User: A methionine sits on a strand of the target, eukaryotic L17A, amid a largely hydrophobic site bordered by lysines. What does a nanobody need to bind there?

Target: MSSGAQGTKFRISLGLPTGALLNCADNTGARNLFIVAVKGSGTHLNRLPAASLGDMVMATVKKGKPELRKKILPCIVVRQAKPWRRKDGVFLYFEDNAGVIANPKGEMKGSAITGPVGKECADLWPRVASNSGVVV

Starting binder: QVQLQESGGGLVQPGGSLRLSCAASGLTIRNYAMSWYRQAPGKERELVATTSPGGKHTQYADSVKGRFTISRDNAKNTVSLQMNSLKPEDTAVYYCNLVIILRLGVDQYWGQGTQVTVSS

Folding the sequences together gives this model.
């Protein structure tokens, strides 16, 4: 029916292709996430599709609890290392790439997020925002 | 309409081998990750192996590492699972899986499954 995201995201530089690794910033017991699918896969054969801050991706848990490694899970990108430009002209970047495990509606599996969450992500995903301690 | 069809299952003795195949139709799998899952009676469906769109990156369940190999043939629009050194605990229905991320959500496609039975 309706998606879990609210509204559309201002265009952000794409830093996370399929095959990229995310730190897992939630408290589910996953330590990192391996991206297996991003938006735009299959639209252009010669183009490398990638995700950015605030995107939902599909990932596997590469390191973490065994039960989490049994499935491909939706994840939301909460930090991006590749710099991106905001509407006011300021460029920002995080020190790492990070994501949190969620369901397709954007509800987090965990209850807490370690470290900051980019505002673009928090604006799109209310459940991520509510579990965030610091939004930058 | 996207369809996935598994084949290659059967009855095999412990220590034996099987090669599963999954043919896709209704889309070209080139730019999608492809996965194999399995479900034993009374248990949850579990991820067995995943291969990235180009085949460059793979991941396996701990219980099958070193025994199973996932591969893909994008020209034939197929993904395969070579299963060696089979054990009774590998007995399950094996499913092929494809994930698509759309603007409004995530779709997953599943085949009907193929039975693998490893008799002791």
């Amino acid at each position: 029916m309706s998606s879990g995201a609210q509204g559309t995201k201002f265009r952000i530089s794409l830093g996370l292709p399929t095959g990229a690794l995310l730190n897992c910033a939630d408290n589910t017991g996953a330590r990192n996430l391996f991206i297996v699918a991003v938006k735009g896969s299959g639209t252009h054969l010669n183009r490398l599709p990638a995700a950015s801050l605030g995107d939902m991706v599909m990932a596997t848990v590469k390191k973490g609890k065994p039960e989490l490694r049994k499935k491909i899970l939706p994840c939301i990108v909460v930090r991006q290392a590749k710099p991106w430009r905001r509407k006011d002209g300021v460029f920002l970047y995080f020190e790492d790439n990070a994501g949190v495990i969620a369901n397709p509606k954007g509800e987090m599996k965990g209850s807490a997020i370690t470290g900051p969450v980019g505002k673009e992500c928090a604006d799109l995903w209310p459940r991520v925002a509510s579990n965030s301690g610091v939004v930058v | 309409q996207v369809q996935l069809q598994e084949s290659g299952g059967g009855l095999v003795q412990p220590g034996g081998s099987l090669r599963l195949s999954c043919a896709a139709s209704g889309l070209t799998i080139r730019n999608y990750a492809m996965s194999w899952y399995r479900q034993a009676p009374g248990k949850e469906r579990e991820l067995v192996a995943t291969t990235s769109p180009g085949g460059k990156h793979t991941q396996y369940a701990d219980s099958v590492k070193g025994r199973f190999t996932i591969s893909r043939d994008n020209a034939k629009n197929t993904v395969s699972l070579q299963m060696n050194s089979l054990k009774p605990e590998d007995t399950a229905v094996y499913y092929c899986n494809l994930v698509i991320i759309l603007r409004l959500g995530v779709d997953q496609y599943w085949g009907q499954g193929t039975q693998v039975t490893v008799s002791s």

Reply: The structures here are modelled, so every effect on binding is a prediction, not a measurement. Numbering is sequential along each chain, without an antibody scheme. That methionine, target M58, meets the binder's CDR3, while CDR1 lies near target G42 and CDR2 reaches target F34 and T60.

User: Binder N31, in CDR1, rests against target G42. Would binding be better or worse after N31→L?

Reply: Neither, it is predicted to be similar. The leucine meets target R47 and binder V106 gains target M1, but binder Y32 loses its hold on target S41 and G42. These shifts may cancel, and the starting design stays the running best.

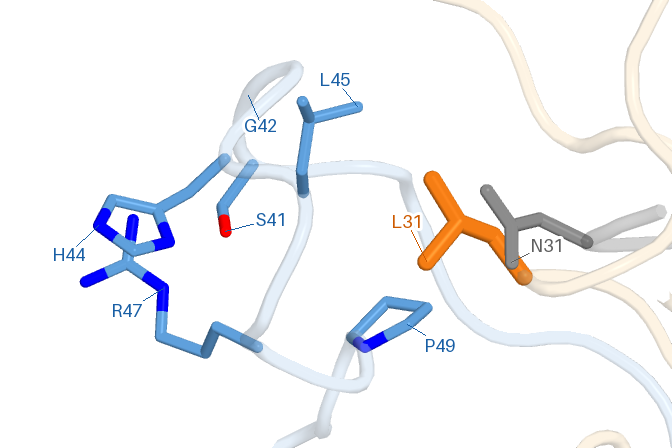
N31→L near target G42 and R47, with the old side chain gray, the new one orange and target residues blue. The close-ups each come from a single predicted structure, whose polar contacts are dashed; a bond that most other predictions lack is treated as absent in the text.

User: In CDR2, binder Q59 hydrogen-bonds to target T60 and the V61 backbone. True or false: Q59→A binds less well than the running best.

Reply: True, predicted binding is far weaker, so Q59 stays. No reliable pose emerges, plausibly because alanine's methyl group cannot supply those bonds.

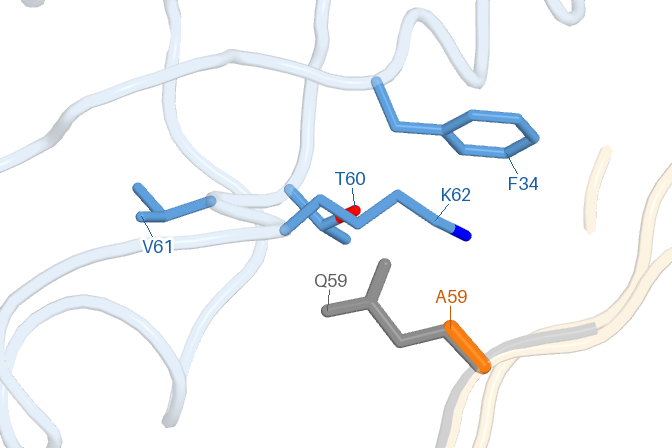
Q59→A overlaid on the earlier pose, with target F34, T60, V61 and K62.

User: Binder T50, in CDR2, only grazes target V36, T60 and I72. Does T50→V make the binder less sticky?

Reply: No, it is predicted to be stickier, and becomes the running best. Valine settles against target F34. Replacing a hydroxyl with a methyl probably suits these mostly nonpolar surroundings without demanding more room.

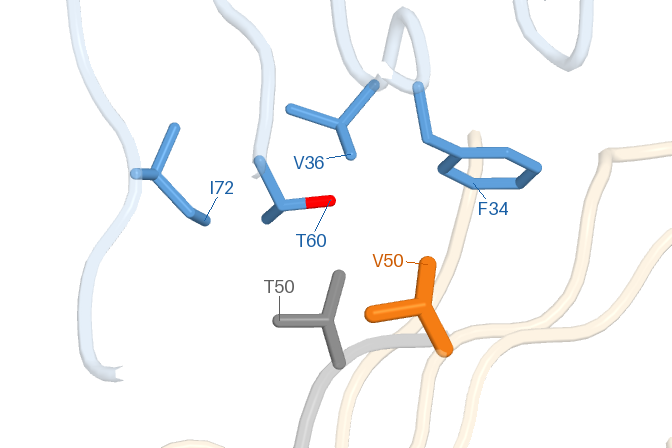
T50→V among target F34, V36, T60 and I72.

User: Binder I101, in CDR3, nestles against target A37, V38, K39, V57 and M58. Should I101→E be avoided?

Reply: Yes, computed binding drops sharply. The variant has no dependable placement. Burying a charge in this greasy patch likely costs more than target K39 could repay.

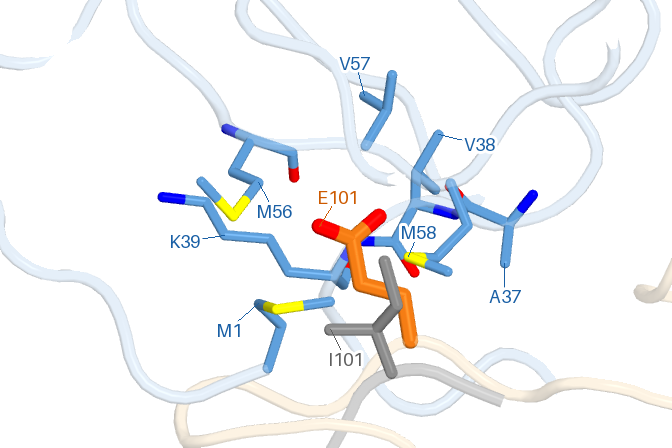
I101→E overlaid on the earlier pose, with target A37, K39 and M58.

User: Binder G105, in CDR3, makes no lasting contact. Is G105→A an improvement over the running best?

Reply: No, it is predicted to be on par and is not kept. Alanine finds no steady partner either, so its methyl seems to add nothing.

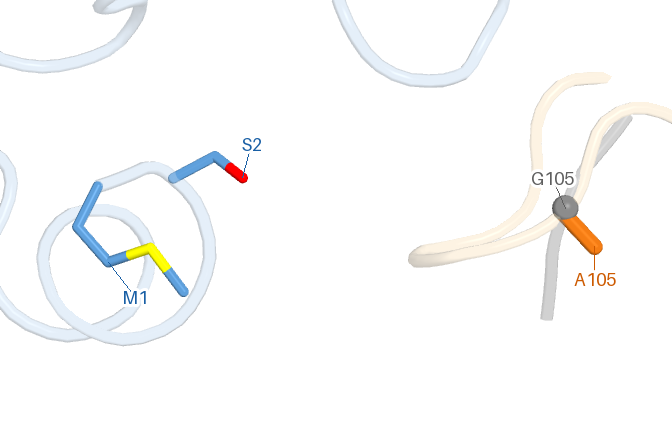
G105→A with target M1 and S2.

User: Binder N97, in CDR3, brushes target I72. After N97→L, does binding go down?

Reply: Yes, predicted binding goes down, so N97 stays. Leucine touches target I72 just as lightly, and the contacts don't explain the loss.

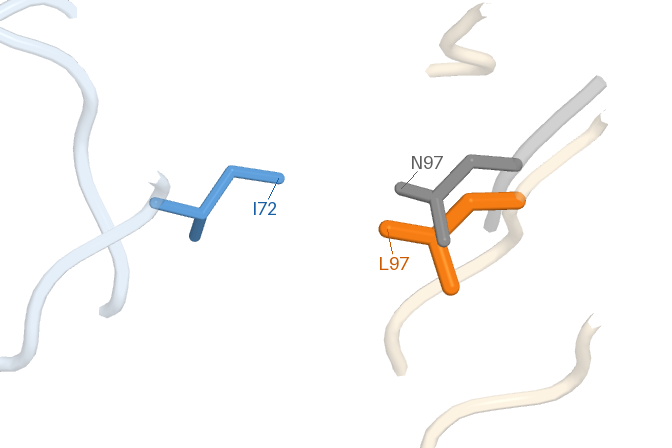
N97→L beside target I72.

User: Binder T58, in CDR2, makes a backbone hydrogen bond to target K62. Would binding be better or worse after T58→N?

Reply: Neither, it is expected to be similar, and T58 stays. Asparagine holds no steady contact, binder E46 leaves target K70, and binder V50 leaves target F34. Those particular contacts may be dispensable.

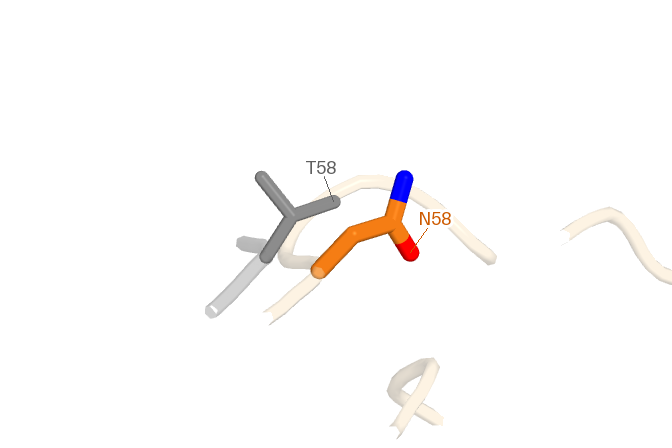
T58→N, with no target residue close enough to draw.

User: Binder V106, in CDR3, leans on target M58. True or false: with V106→M, the binder no longer matches the running best.

Reply: False, it is predicted to bind about as well. Methionine spreads across target M56, M58, P74 and P104, but restraining its flexible chain may offset the wider contact. The change is not carried forward.

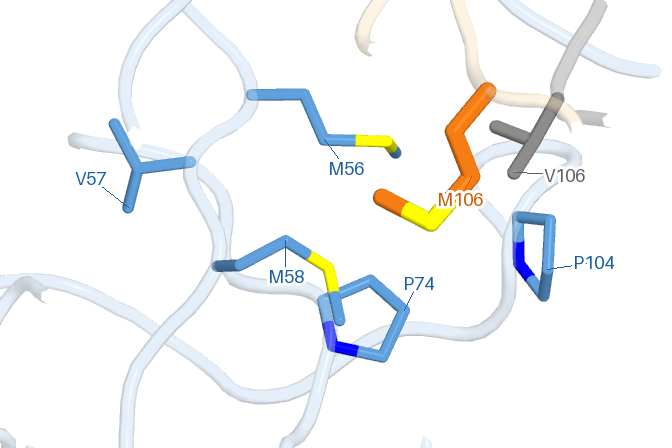
V106→M with target M56, M58, P74 and P104, the old binder overlaid on the new pose.

User: Back to binder I101, lying against target A37 to K39, V57 and M58. Does I101→T make the binder less sticky?

Reply: Yes, less sticky in the predictions, so I101 stays. Threonine touches target V38 and K39 and hydrogen-bonds to the V38 and G42 backbones. That apparently cannot replace the lost packing against target A37, V57 and M58.

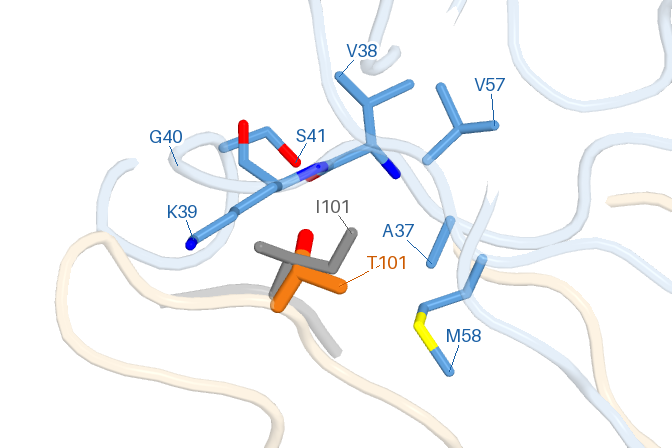
I101→T with target V38, K39, V57 and M58.

User: Binder T28, in CDR1, has no steady partner on the target. Should T28→E be avoided?

Reply: Not necessarily; it is predicted to be neutral, though it is not kept. Glutamate also finds no partner, which probably explains the indifference.

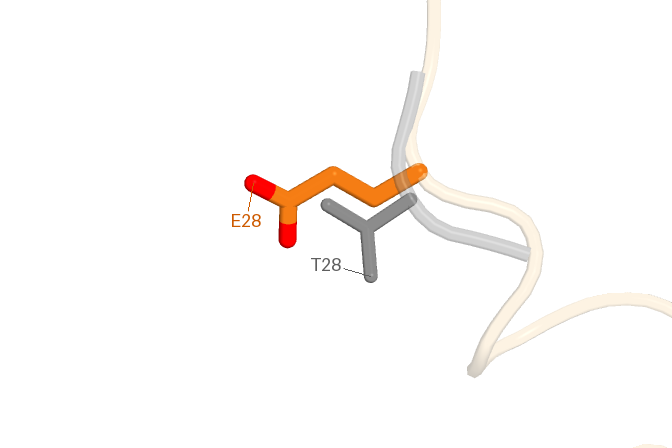
T28→E, with no target residue near enough to show.

User: In the running best, binder N31 touches target G42 and L48. Is N31→K an improvement?

Reply: Yes, a predicted improvement, making N31→K/T50→V the running best. Lysine hydrogen-bonds to the backbone of target H44 and lies against L45. Its reach and polar tip may provide what leucine could not.

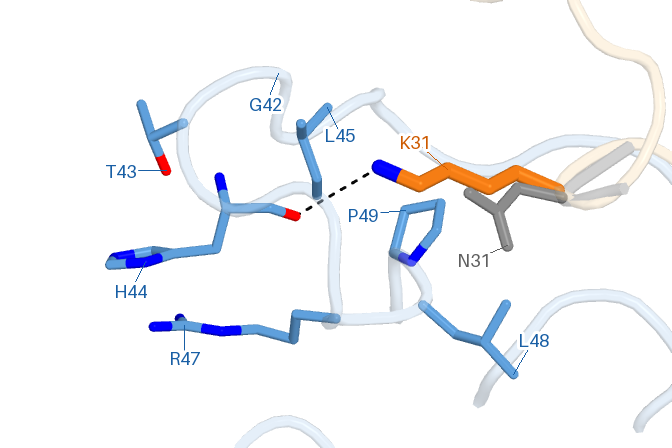
N31→K with target G42, H44, L45 and L48.

User: Binder Q59 still bonds to target T60 and V61, and also touches K62. After Q59→K, does binding go down?

Reply: Yes, predicted binding falls steeply, and the change is dropped. No trustworthy pose is found. Lysine's side chain cannot accept hydrogen bonds as glutamine's can, and nearby target lysines may repel it.

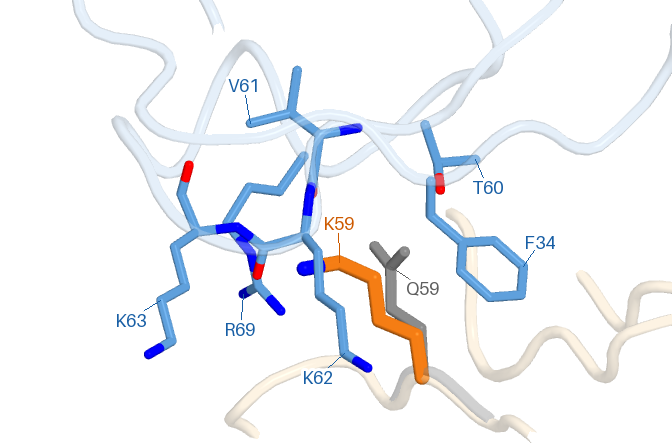
Q59→K overlaid on the earlier pose, with target T60, V61, K62 and K63.

User: Binder A33, in CDR1, touches target V36. Would binding be better or worse after A33→L?

Reply: Far better, by prediction, and this step joins the running best. Leucine keeps target V36 and reaches A37, M58 and I72, probably filling hydrophobic space that alanine leaves empty. Binder P53 gains target A37, and binder H57 trades target F34 for a hydrogen bond to the T18 backbone. Binder Y37 loses target I72, and binder D62 loses its salt bridge to target R69.

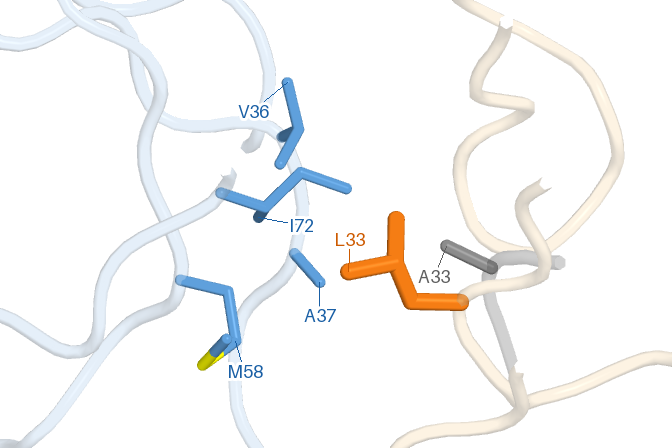
A33→L with target V36, A37, M58 and I72, the old binder overlaid on the new pose.

User: Binder I101 still sits against target A37, V38, K39, V57 and M58. True or false: I101→N binds less well than the running best.

Reply: True, it is predicted to bind far less well, so I101 stays. The variant settles into no convincing pose. As with glutamate and threonine, a polar group seems a poor match for this patch, even without a charge.

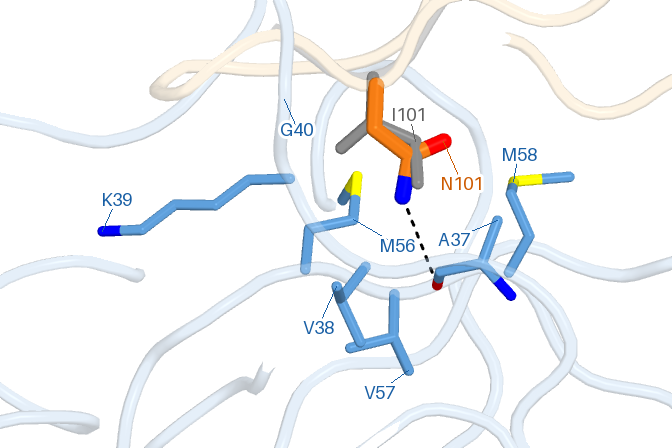
I101→N with target A37, V38, K39, V57 and M58.

User: Binder V99, in CDR3, presses on target M58. Does V99→G make the binder less sticky?

Reply: Yes, it is predicted to be far less sticky, so V99 stays. Glycine loses the contact, likely leaving a gap and loosening the loop. Binder E46 and D62 regain target K70 and R69, respectively, without rescuing the variant.

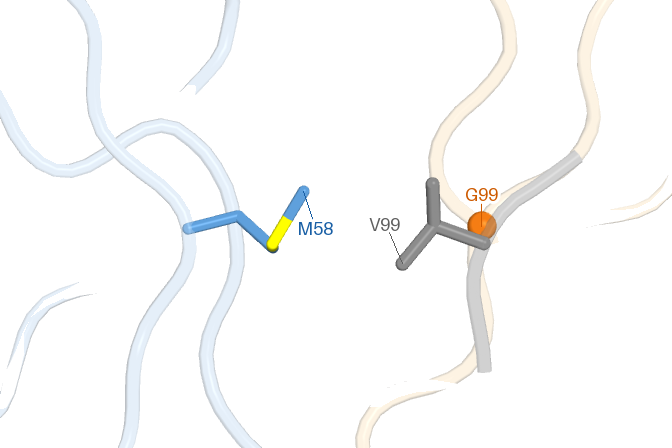
V99→G beside target M58.

User: Which design comes out best overall?

Reply: The one carrying N31→K/A33→L/T50→V. It is predicted to bind far better than the start, and its interface is modelled with confidence.

Final binder: QVQLQESGGGLVQPGGSLRLSCAASGLTIRKYLMSWYRQAPGKERELVAVTSPGGKHTQYADSVKGRFTISRDNAKNTVSLQMNSLKPEDTAVYYCNLVIILRLGVDQYWGQGTQVTVSS

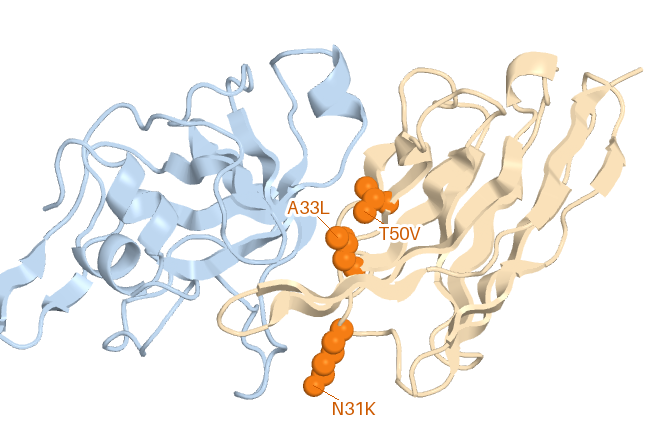
The whole final complex, with the target pale blue, the binder pale orange and the side chains of N31→K/A33→L/T50→V as orange spheres.

User: So what does this target want from a binder?

Reply: The predictions favor branched, nonpolar side chains around target M58, supplied by binder L33, V99 and I101, with V50 nearby against target I72. They also favor glutamine at binder position 59, which in the final design hydrogen-bonds to target T60 and K62. Lysine is favored at binder position 31, although its contacts with target H44 and L45 are not evident in the final model, so the reason is less certain.

The predictions argue against polar or charged replacements for binder I101, glycine at 99, alanine or lysine at 59, and leucine at 97. Binder positions 28, 58, 105 and 106 each tolerate the one change tried, with no predicted gain.